The binder, a nanobody, covers a surface of a polymerase beta nucleotidyltransferase domain-containing protein where a helix lies beside a strand. Hydrophobic side chains fill much of this patch, with charged residues and loops around them.

Target sequence: MAIDLGGGSSQYLQEELERISGIIIKNCRPEKIILFGSLAGGRAKEYSDLDLVVVMKTDMRFMDRLLFLARLTKPQVGVDFLVYTPEEFRQMMEDGNLFLKEEVVKKGVVLYDSGAAGIHGLA

Starting nanobody: QVQLQESGGGLVQAGGSLRLSCAASGYTPSRYTMGWYRQAPGKEREFVAAIMRNGNGRYADSVKGRFTISRDNAKNTVYLQMNSLKPEDTAVYYCAAVGTGDDISEYWGQGTQVTVSS

Folding the sequences together gives this model.
């Protein structure tokens, strides 16, 4: 899948993001993957970290999810995985979580959305 | 390699407070997601709190509003401020670090005992 990061992001980071996202989609069947942080805003430099929210069903404890995705994808750059279940994501949005609303949903880039519920309004 | 050492545990009366510290060496904690787990006798280790690389905290429902996780990057230390302690908070508390970049690993401290008397 081709991912348009906008701005001056390096081809290296874009290729790595596409590789990581593809592995997650194939192996975890997530509901959403959202890029956020400096790379989503188009100001990334070649050595910037990737910041990803992954919404997927899982019984794993919160920090175990991060390690699982790191071992699965074996990133070649720094990656911050924020893994929420669909219920957790929904509840945090309903609770008005400022980080999720402002940095992830409002400013982030939706890289993947499997749902039929529509993604209108995601930037 | 990352080494983690907890401190600040002890015996405290119900309603009291303790502050746990987790000193990290070997790598900068800001490159890791840091957190606290706890394990009571005969129970599975359960998540308590985590502080993400971006500084956001996440808490188990059972401690939300009573516990606060924070990080001092200058001291390579993560803190767990525990207020309004209850007997059910009695456990061994473990500091954990998860690396997802150059060091894809999980690190644990040795644990510190917290005992809350009724």
């Amino acid at each position: 899948m081709a991912i348009d990061l906008g701005g001056g992001s390096s081809q290296y980071l874009q290729e790595e993001l596409e590789r990581i996202s593809g592995i997650i989609i194939k192996n975890c069947r997530p509901e959403k993957i959202i890029l956020f942080g400096s790379l989503a805003g188009g100001r990334a430099k070649e050595y910037s970290d990737l910041d990803l929210v992954v919404v997927m069903k899982t019984d794993m404890r919160f920090m175990d999810r991060l390690l699982f995705l790191a071992r699965l994808t074996k990133p070649q750059v720094g990656v911050d995985f924020l893994v929420y279940t669909p219920e957790e994501f929904r509840q945090m949005m309903e609770d008005g979580n400022l980080f999720l609303k402002e940095e992830v949903v409002k400013k982030g880039v939706v890289l993947y959305d499997s749902g039929a519920a529509g993604i209108h309004g995601l930037a | 390699q990352v080494q983690l050492q907890e401190s600040g545990g002890g015996l405290v009366q119900a309603g009291g407070s303790l502050r746990l510290s987790c000193a990290a060496s070997g790598y900068t904690p800001s490159r890791y997601t840091m957190g606290w787990y706890r394990q009571a006798p005969g129970k599975e280790r359960e998540f308590v709190a985590a502080i993400m690389r971006n500084g956001n905290g996440r808490y188990a429902d059972s401690v939300k509003g009573r516990f606060t996780i924070s990080r001092d990057n200058a001291k390579n230390t993560v803190y767990l401020q525990m207020n309004s302690l209850k007997p059910e908070d009695t456990a061994v508390y473990y500091c954990a670090a998860v690396g997802t970049g150059d060091d894809i690993s999980e690190y644990w401290g040795q644990g510190t005992q917290v005992t809350v008397s009724s």

Every structure here is predicted, and every binding outcome is inferred from those models rather than measured. Residues are numbered sequentially along each chain, not by an antibody scheme. Mutations always refer to the binder.

## Mutant 1

Asn56→Tyr + Arg58→Val + Gly101→Arg + Glu106→Leu alters CDR2 and CDR3. Initially, Asn56 touches target Phe99, Arg58 lies against target Phe62 and Tyr84, Gly101 grazes a target loop, and Glu106 meets target Leu67 near the like-charged Asp64.

The combination is predicted to strengthen binding and becomes the running best. Tyr56 adds target Leu82, Val58 keeps Phe62, and Arg101 hydrogen-bonds to the backbone of target Gln76. Leu106 makes little contact but may relieve repulsion; the contributions cannot be separated.

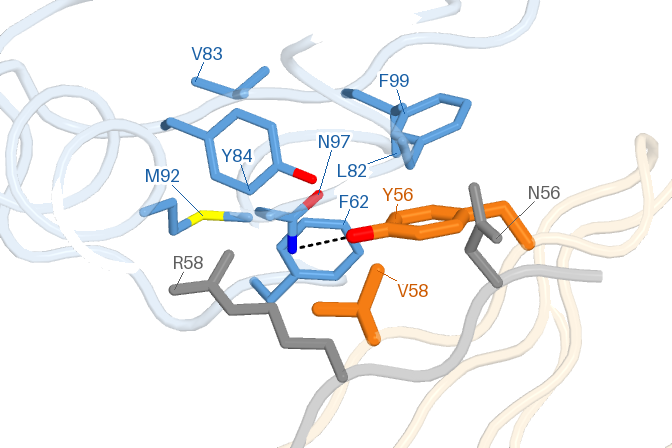
Arg58→Val and Asn56→Tyr, with old side chains gray and new ones orange, beside target Phe62, Leu82, Tyr84 and Phe99 in blue. These views use one predicted model apiece and draw its polar contacts as dashes; the text counts only contacts that most of the models share.

## Mutant 2

Met52→Lys + Leu106→Tyr replaces a methionine resting on target Phe62, Asp80 and Leu82, and a leucine skimming target Asp64 and Leu67.

Predicted binding weakens sharply. No reliable complex emerges, so a penalty for placing lysine's charge among hydrophobic residues is only a conjecture.

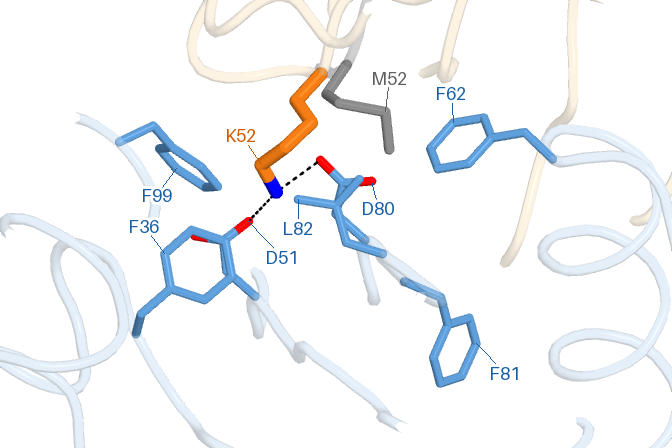
Met52→Lys with target Phe62, Asp80 and Leu82.

## Mutant 3

Met52→Thr + Arg53→Ala + Tyr56→Glu + Leu106→Tyr revisits both positions. It also removes Arg53, which salt-bridges target Asp80 and hydrogen-bonds to the Val79 backbone, and Tyr56, which covers target Leu82 and Phe99.

This set is predicted to weaken binding. Ala53 has no lasting contact, and Glu56 trades its packing for a hydrogen bond to target Asn97. These losses plausibly outweigh Tyr106's new hydrogen bonds to target Asp64.

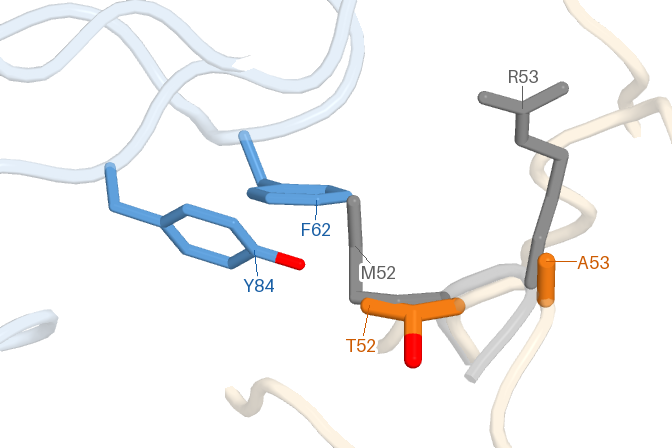
Arg53→Ala and Met52→Thr near target Phe62 and Tyr84, with the old binder overlaid on the new pose.

## Mutant 4

Met52→Thr + Asn54→Ser shortens two CDR2 side chains. Met52 contacts target Phe62, Asp80 and Leu82, whereas Asn54 only brushes target Phe36, Asp80 and Phe99.

Binding is predicted to strengthen, and both mutations are carried forward. Thr52 retains Leu82, while Ser54 hydrogen-bonds to Asp80 through both backbone and side chain. Smaller residues may let the loop settle against the target strand.

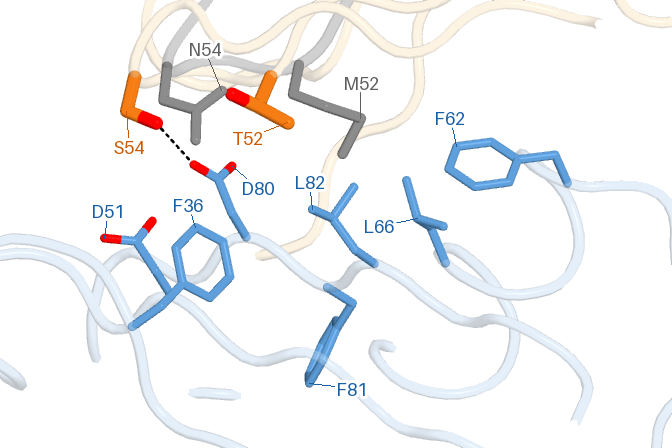
Met52→Thr and Asn54→Ser beside target Phe62, Asp80 and Leu82.

## Mutant 5

Thr100→Leu + Ser105→Glu changes CDR3. Thr100 touches target Ala70 and hydrogen-bonds to the Val79 backbone; Ser105 hardly reaches target Leu67 and Arg71.

The pair strengthens predicted binding and joins the running best. Leu100 nestles among target Leu66, Ala70, Val79 and Phe81, between helix and strand, and Glu105 forms a salt bridge with Arg71. Together these probably repay the loss of threonine's hydrogen bond and of Arg53's bridge to target Asp80.

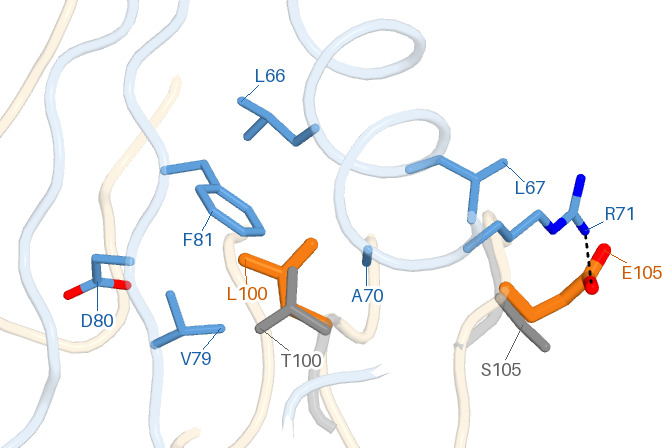
Thr100→Leu and Ser105→Glu with target Leu66, Ala70, Arg71 and Phe81.

## Mutant 6

Leu100→Asn + Ile104→Met puts a polar group in that hydrophobic pocket and replaces an isoleucine lying on target Ala70 and Arg71.

Weaker binding is predicted. Asn100 hydrogen-bonds to the target Val79 backbone but abandons the other three pocket residues. Met104's added contact with target Lys74 and backbone bond to Arg71 apparently cannot compensate.

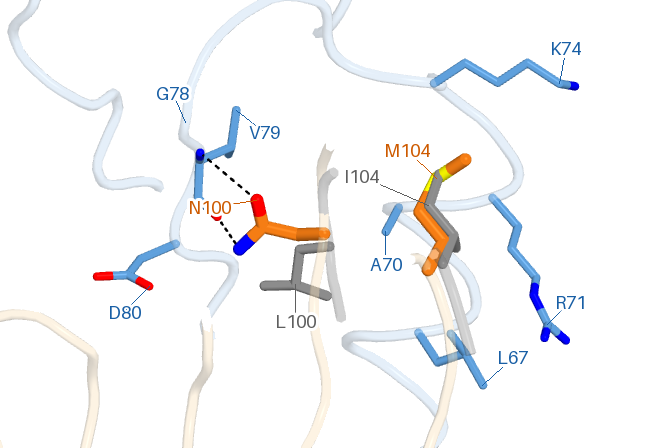
Leu100→Asn and Ile104→Met near target Ala70, Arg71, Lys74 and Val79.

## Mutant 7

Leu100→Val + Ile104→Pro keeps both the pocket residue and the contact with target Ala70 and Arg71 nonpolar.

The mutations are predicted to weaken binding. Pro104 preserves both partners, but Val100 no longer reaches target Leu66, suggesting that length matters as well as hydrophobicity.

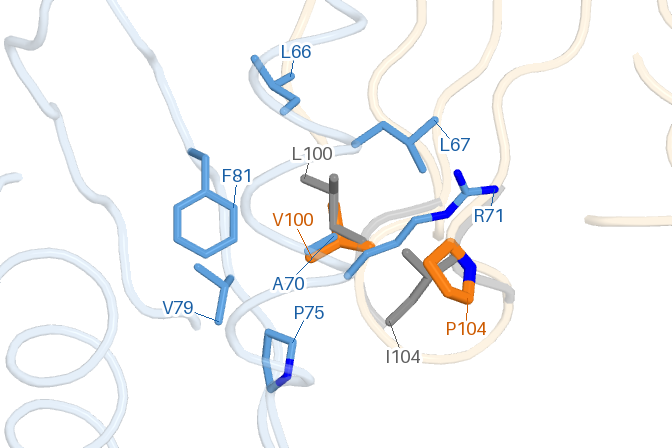
Leu100→Val and Ile104→Pro beside target Leu66, Ala70 and Arg71.

## Mutant 8

Thr33→Val + Val98→Leu + Gly99→Arg + Leu100→Pro alters the pocket leucine and three residues facing the target helix. There, Thr33 meets Leu66, Val98 meets Met63, Leu66 and Leu67, and Gly99 grazes Leu67 and Ala70.

Modelled binding weakens. Pro100 retains only target Val79, Leu98 loses Met63, and Arg99 finds no stable partner. A poorly filled pocket is one likely cause.

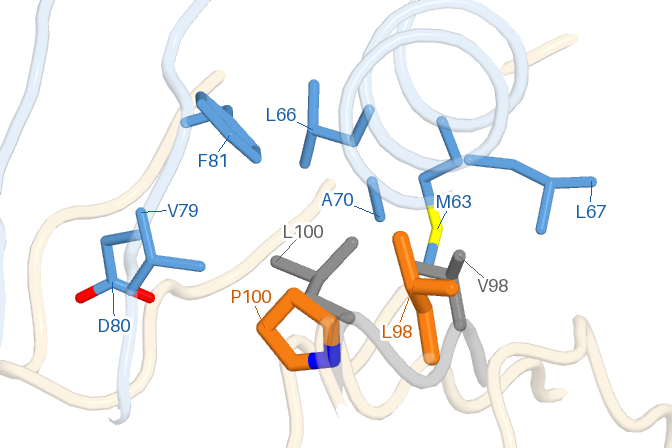
Leu100→Pro and Val98→Leu with target Met63, Leu66 and Val79.

## Mutant 9

Val98→Leu + Asp103→Val enlarges the residue on target Met63, Leu66 and Leu67 and replaces an aspartate with no persistent target contact.

The prediction is weaker binding. Leu98 keeps all three partners and Val103 gains none, so their contacts do not explain the result. CDR3 may shift, since Arg101 loses its hydrogen bond to target Gln76.

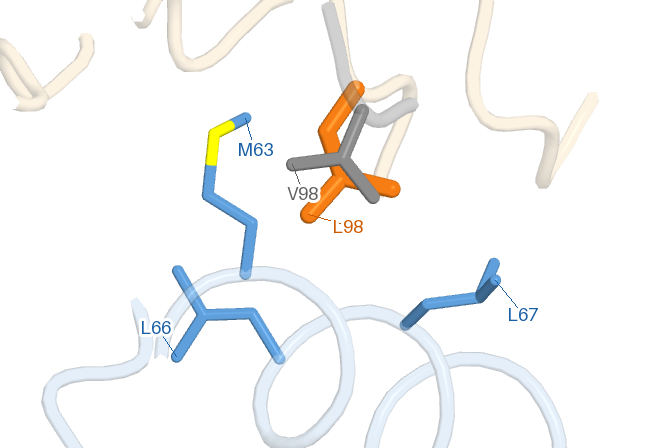
Val98→Leu against target Met63, Leu66 and Leu67.

## Mutant 10

Tyr56→Ser + Leu100→Phe + Ile104→Leu + Leu106→Glu changes the ring on target Leu82 and Phe99, the pocket residue, the contact with target Ala70 and Arg71, and a leucine near target Asp64.

Binding is predicted to weaken greatly, and the binder cannot be placed with confidence. Lost aromatic packing and renewed repulsion from Asp64 are possible causes.

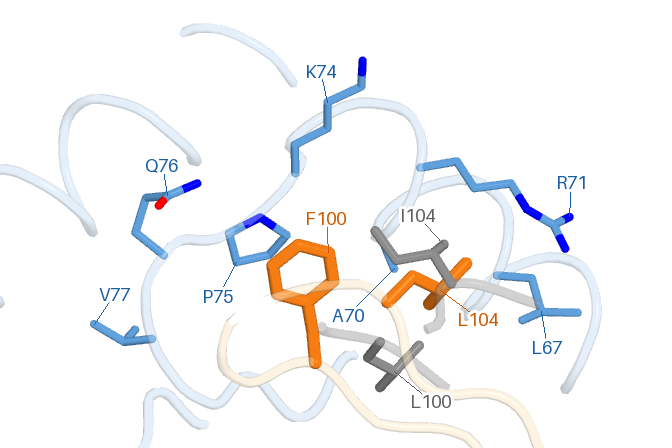
Leu100→Phe and Ile104→Leu with target Ala70, Arg71 and Lys74.

## Mutant 11

In Arg53→Phe + Val58→Tyr + Val98→Trp + Glu105→Asp, the outgoing Arg53 and Glu105 form salt bridges with target Asp49 and Arg71, respectively. Val58 touches target Phe62, and Val98 sits on the same helix.

A large weakening is predicted, with no dependable model of the complex. Three new aromatic rings may be too bulky for this surface.

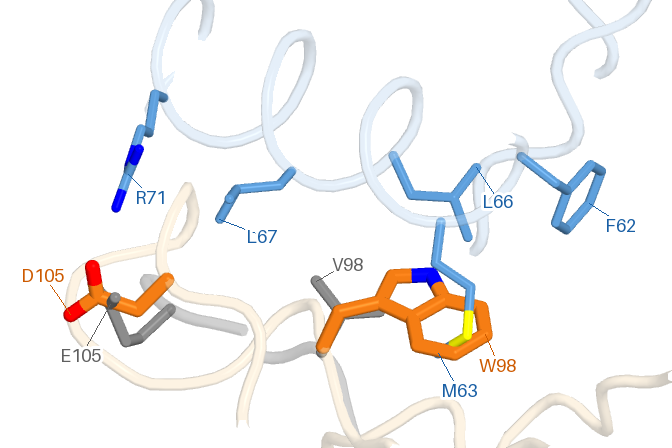
Val98→Trp and Glu105→Asp, overlaid on the earlier design's pose, near target Met63, Leu67 and Arg71.

## Mutant 12

Tyr56→Ile + Ala97→Ser + Leu100→Met + Leu106→Tyr replaces the ring on target Leu82 and Phe99, the pocket leucine, and two residues that skim target Met63.

These mutations weaken predicted binding severely. Ile56 exchanges Leu82 for target Phe36, Met100 misses target Ala70, and Arg53 loses its backbone bond to target Asp80. Tyr106 again bonds to target Asp64, seemingly too little to offset those losses.

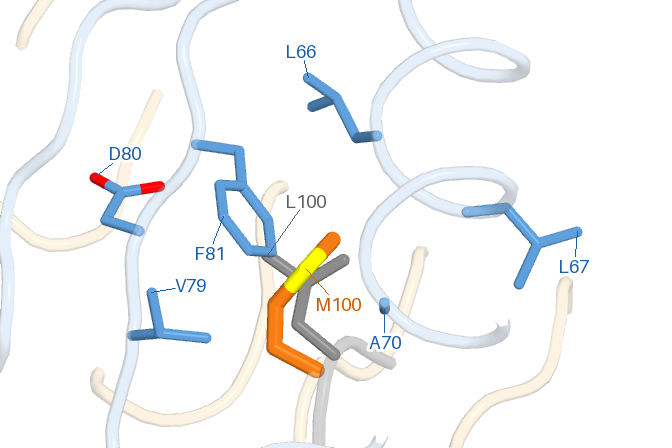
Leu100→Met among target Leu66, Ala70, Val79 and Phe81.

## Mutant 13

Gly35→Ala + Thr52→Gly + Tyr56→Phe + Ala97→Leu affects Thr52 and Tyr56, both on target Leu82, and Gly35 and Ala97, which lightly touch target Met63.

Binding is expected to weaken markedly. Phe56 holds only target Phe99, and the other three new residues make no steady contact. Uncovering Leu82 may contribute, as may packing lost elsewhere on target Arg61, Met63 and Ala70.

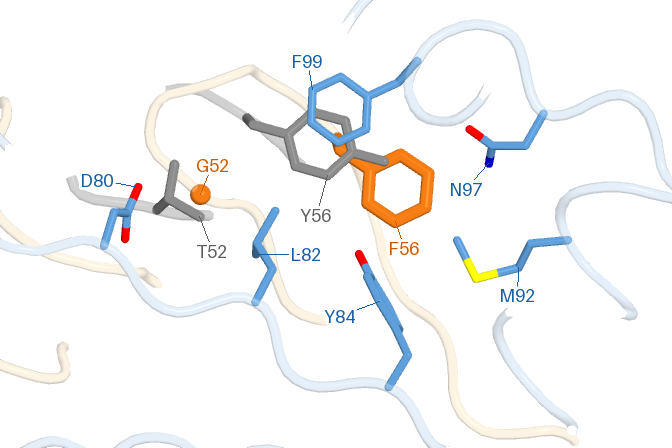
Tyr56→Phe and Thr52→Gly near target Asp80, Leu82 and Phe99.

## Mutant 14

Thr33→Val + Val98→Leu modifies two residues that share target Leu66, with Val98 also touching Met63 and Leu67.

Predicted binding is essentially unchanged, and the running best stays. Both replacements keep the same partners. This apparent tolerance suggests that the accompanying mutations mattered more in mutants 8 and 9.

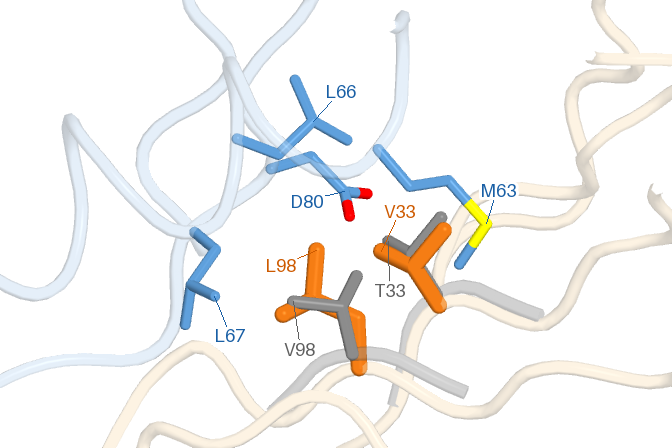
Val98→Leu and Thr33→Val beside target Met63, Leu66 and Leu67.

## Mutant 15

Arg53→Leu + Leu100→Phe replaces the arginine engaging target Asp49, Val79 and Asp80, and enlarges the pocket residue.

The pair is predicted to weaken binding substantially. Leu53 stays on Asp80 but loses the Asp49 salt bridge and Val79 hydrogen bond, while Phe100 touches all four pocket residues. The missing polar contacts are a likely cause, though crowding by the ring cannot be excluded.

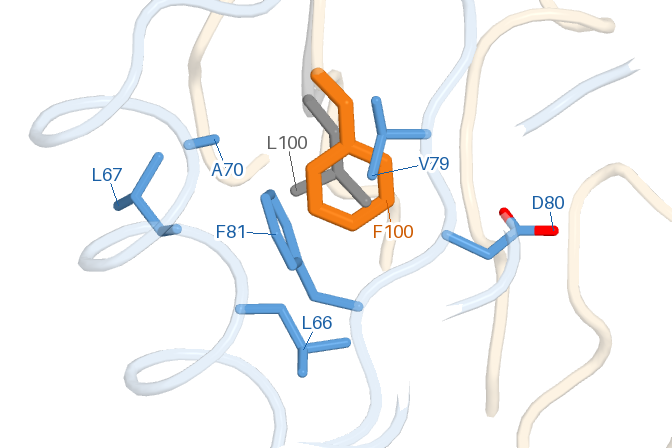
Leu100→Phe among target Leu66, Ala70, Val79 and Phe81.

## The resulting interface

Mutant 5 is the overall best, carrying Met52→Thr + Asn54→Ser + Asn56→Tyr + Arg58→Val + Thr100→Leu + Gly101→Arg + Ser105→Glu + Glu106→Leu. It is predicted to bind far more strongly than the starting nanobody, with moderate confidence in the modelled interface.

Final sequence: QVQLQESGGGLVQAGGSLRLSCAASGYTPSRYTMGWYRQAPGKEREFVAAITRSGYGVYADSVKGRFTISRDNAKNTVYLQMNSLKPEDTAVYYCAAVGLRDDIELYWGQGTQVTVSS

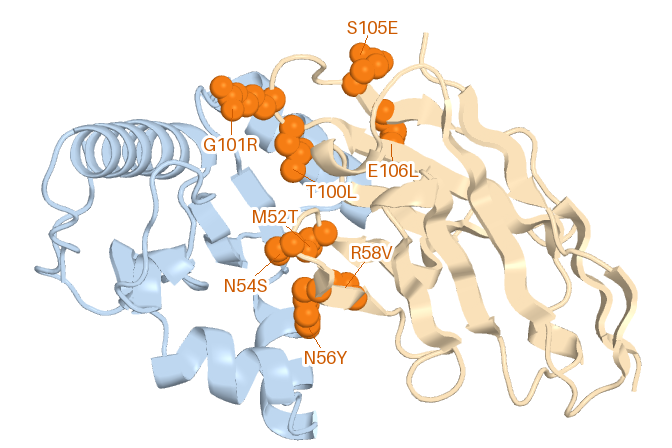
The final complex, with the target pale blue, the binder pale orange and mutated side chains as orange spheres.

The predictions favor a hydrophobic center of moderately sized side chains: binder Leu100 between helix and strand, and valine or leucine at position 98 on target Met63, Leu66 and Leu67. Binder Phe47, Ala50 and Val58 cover target Phe62, while framework Tyr37 meets target Arg61 and Met63. Binder Thr52 and Tyr56 share target Leu82, with the ring extending to Phe99.

Around this center they favor complementary polar groups: binder Arg53 and Ser54 toward target Asp49 and Asp80, Arg101 toward the target Gln76 backbone, and Glu105 opposite target Arg71. They disfavor removing Arg53 or Tyr56, replacing Leu100, putting lysine or glycine at position 52, and placing an acid beside target Asp64. Because every mutant combines mutations, each single-position preference remains an inference.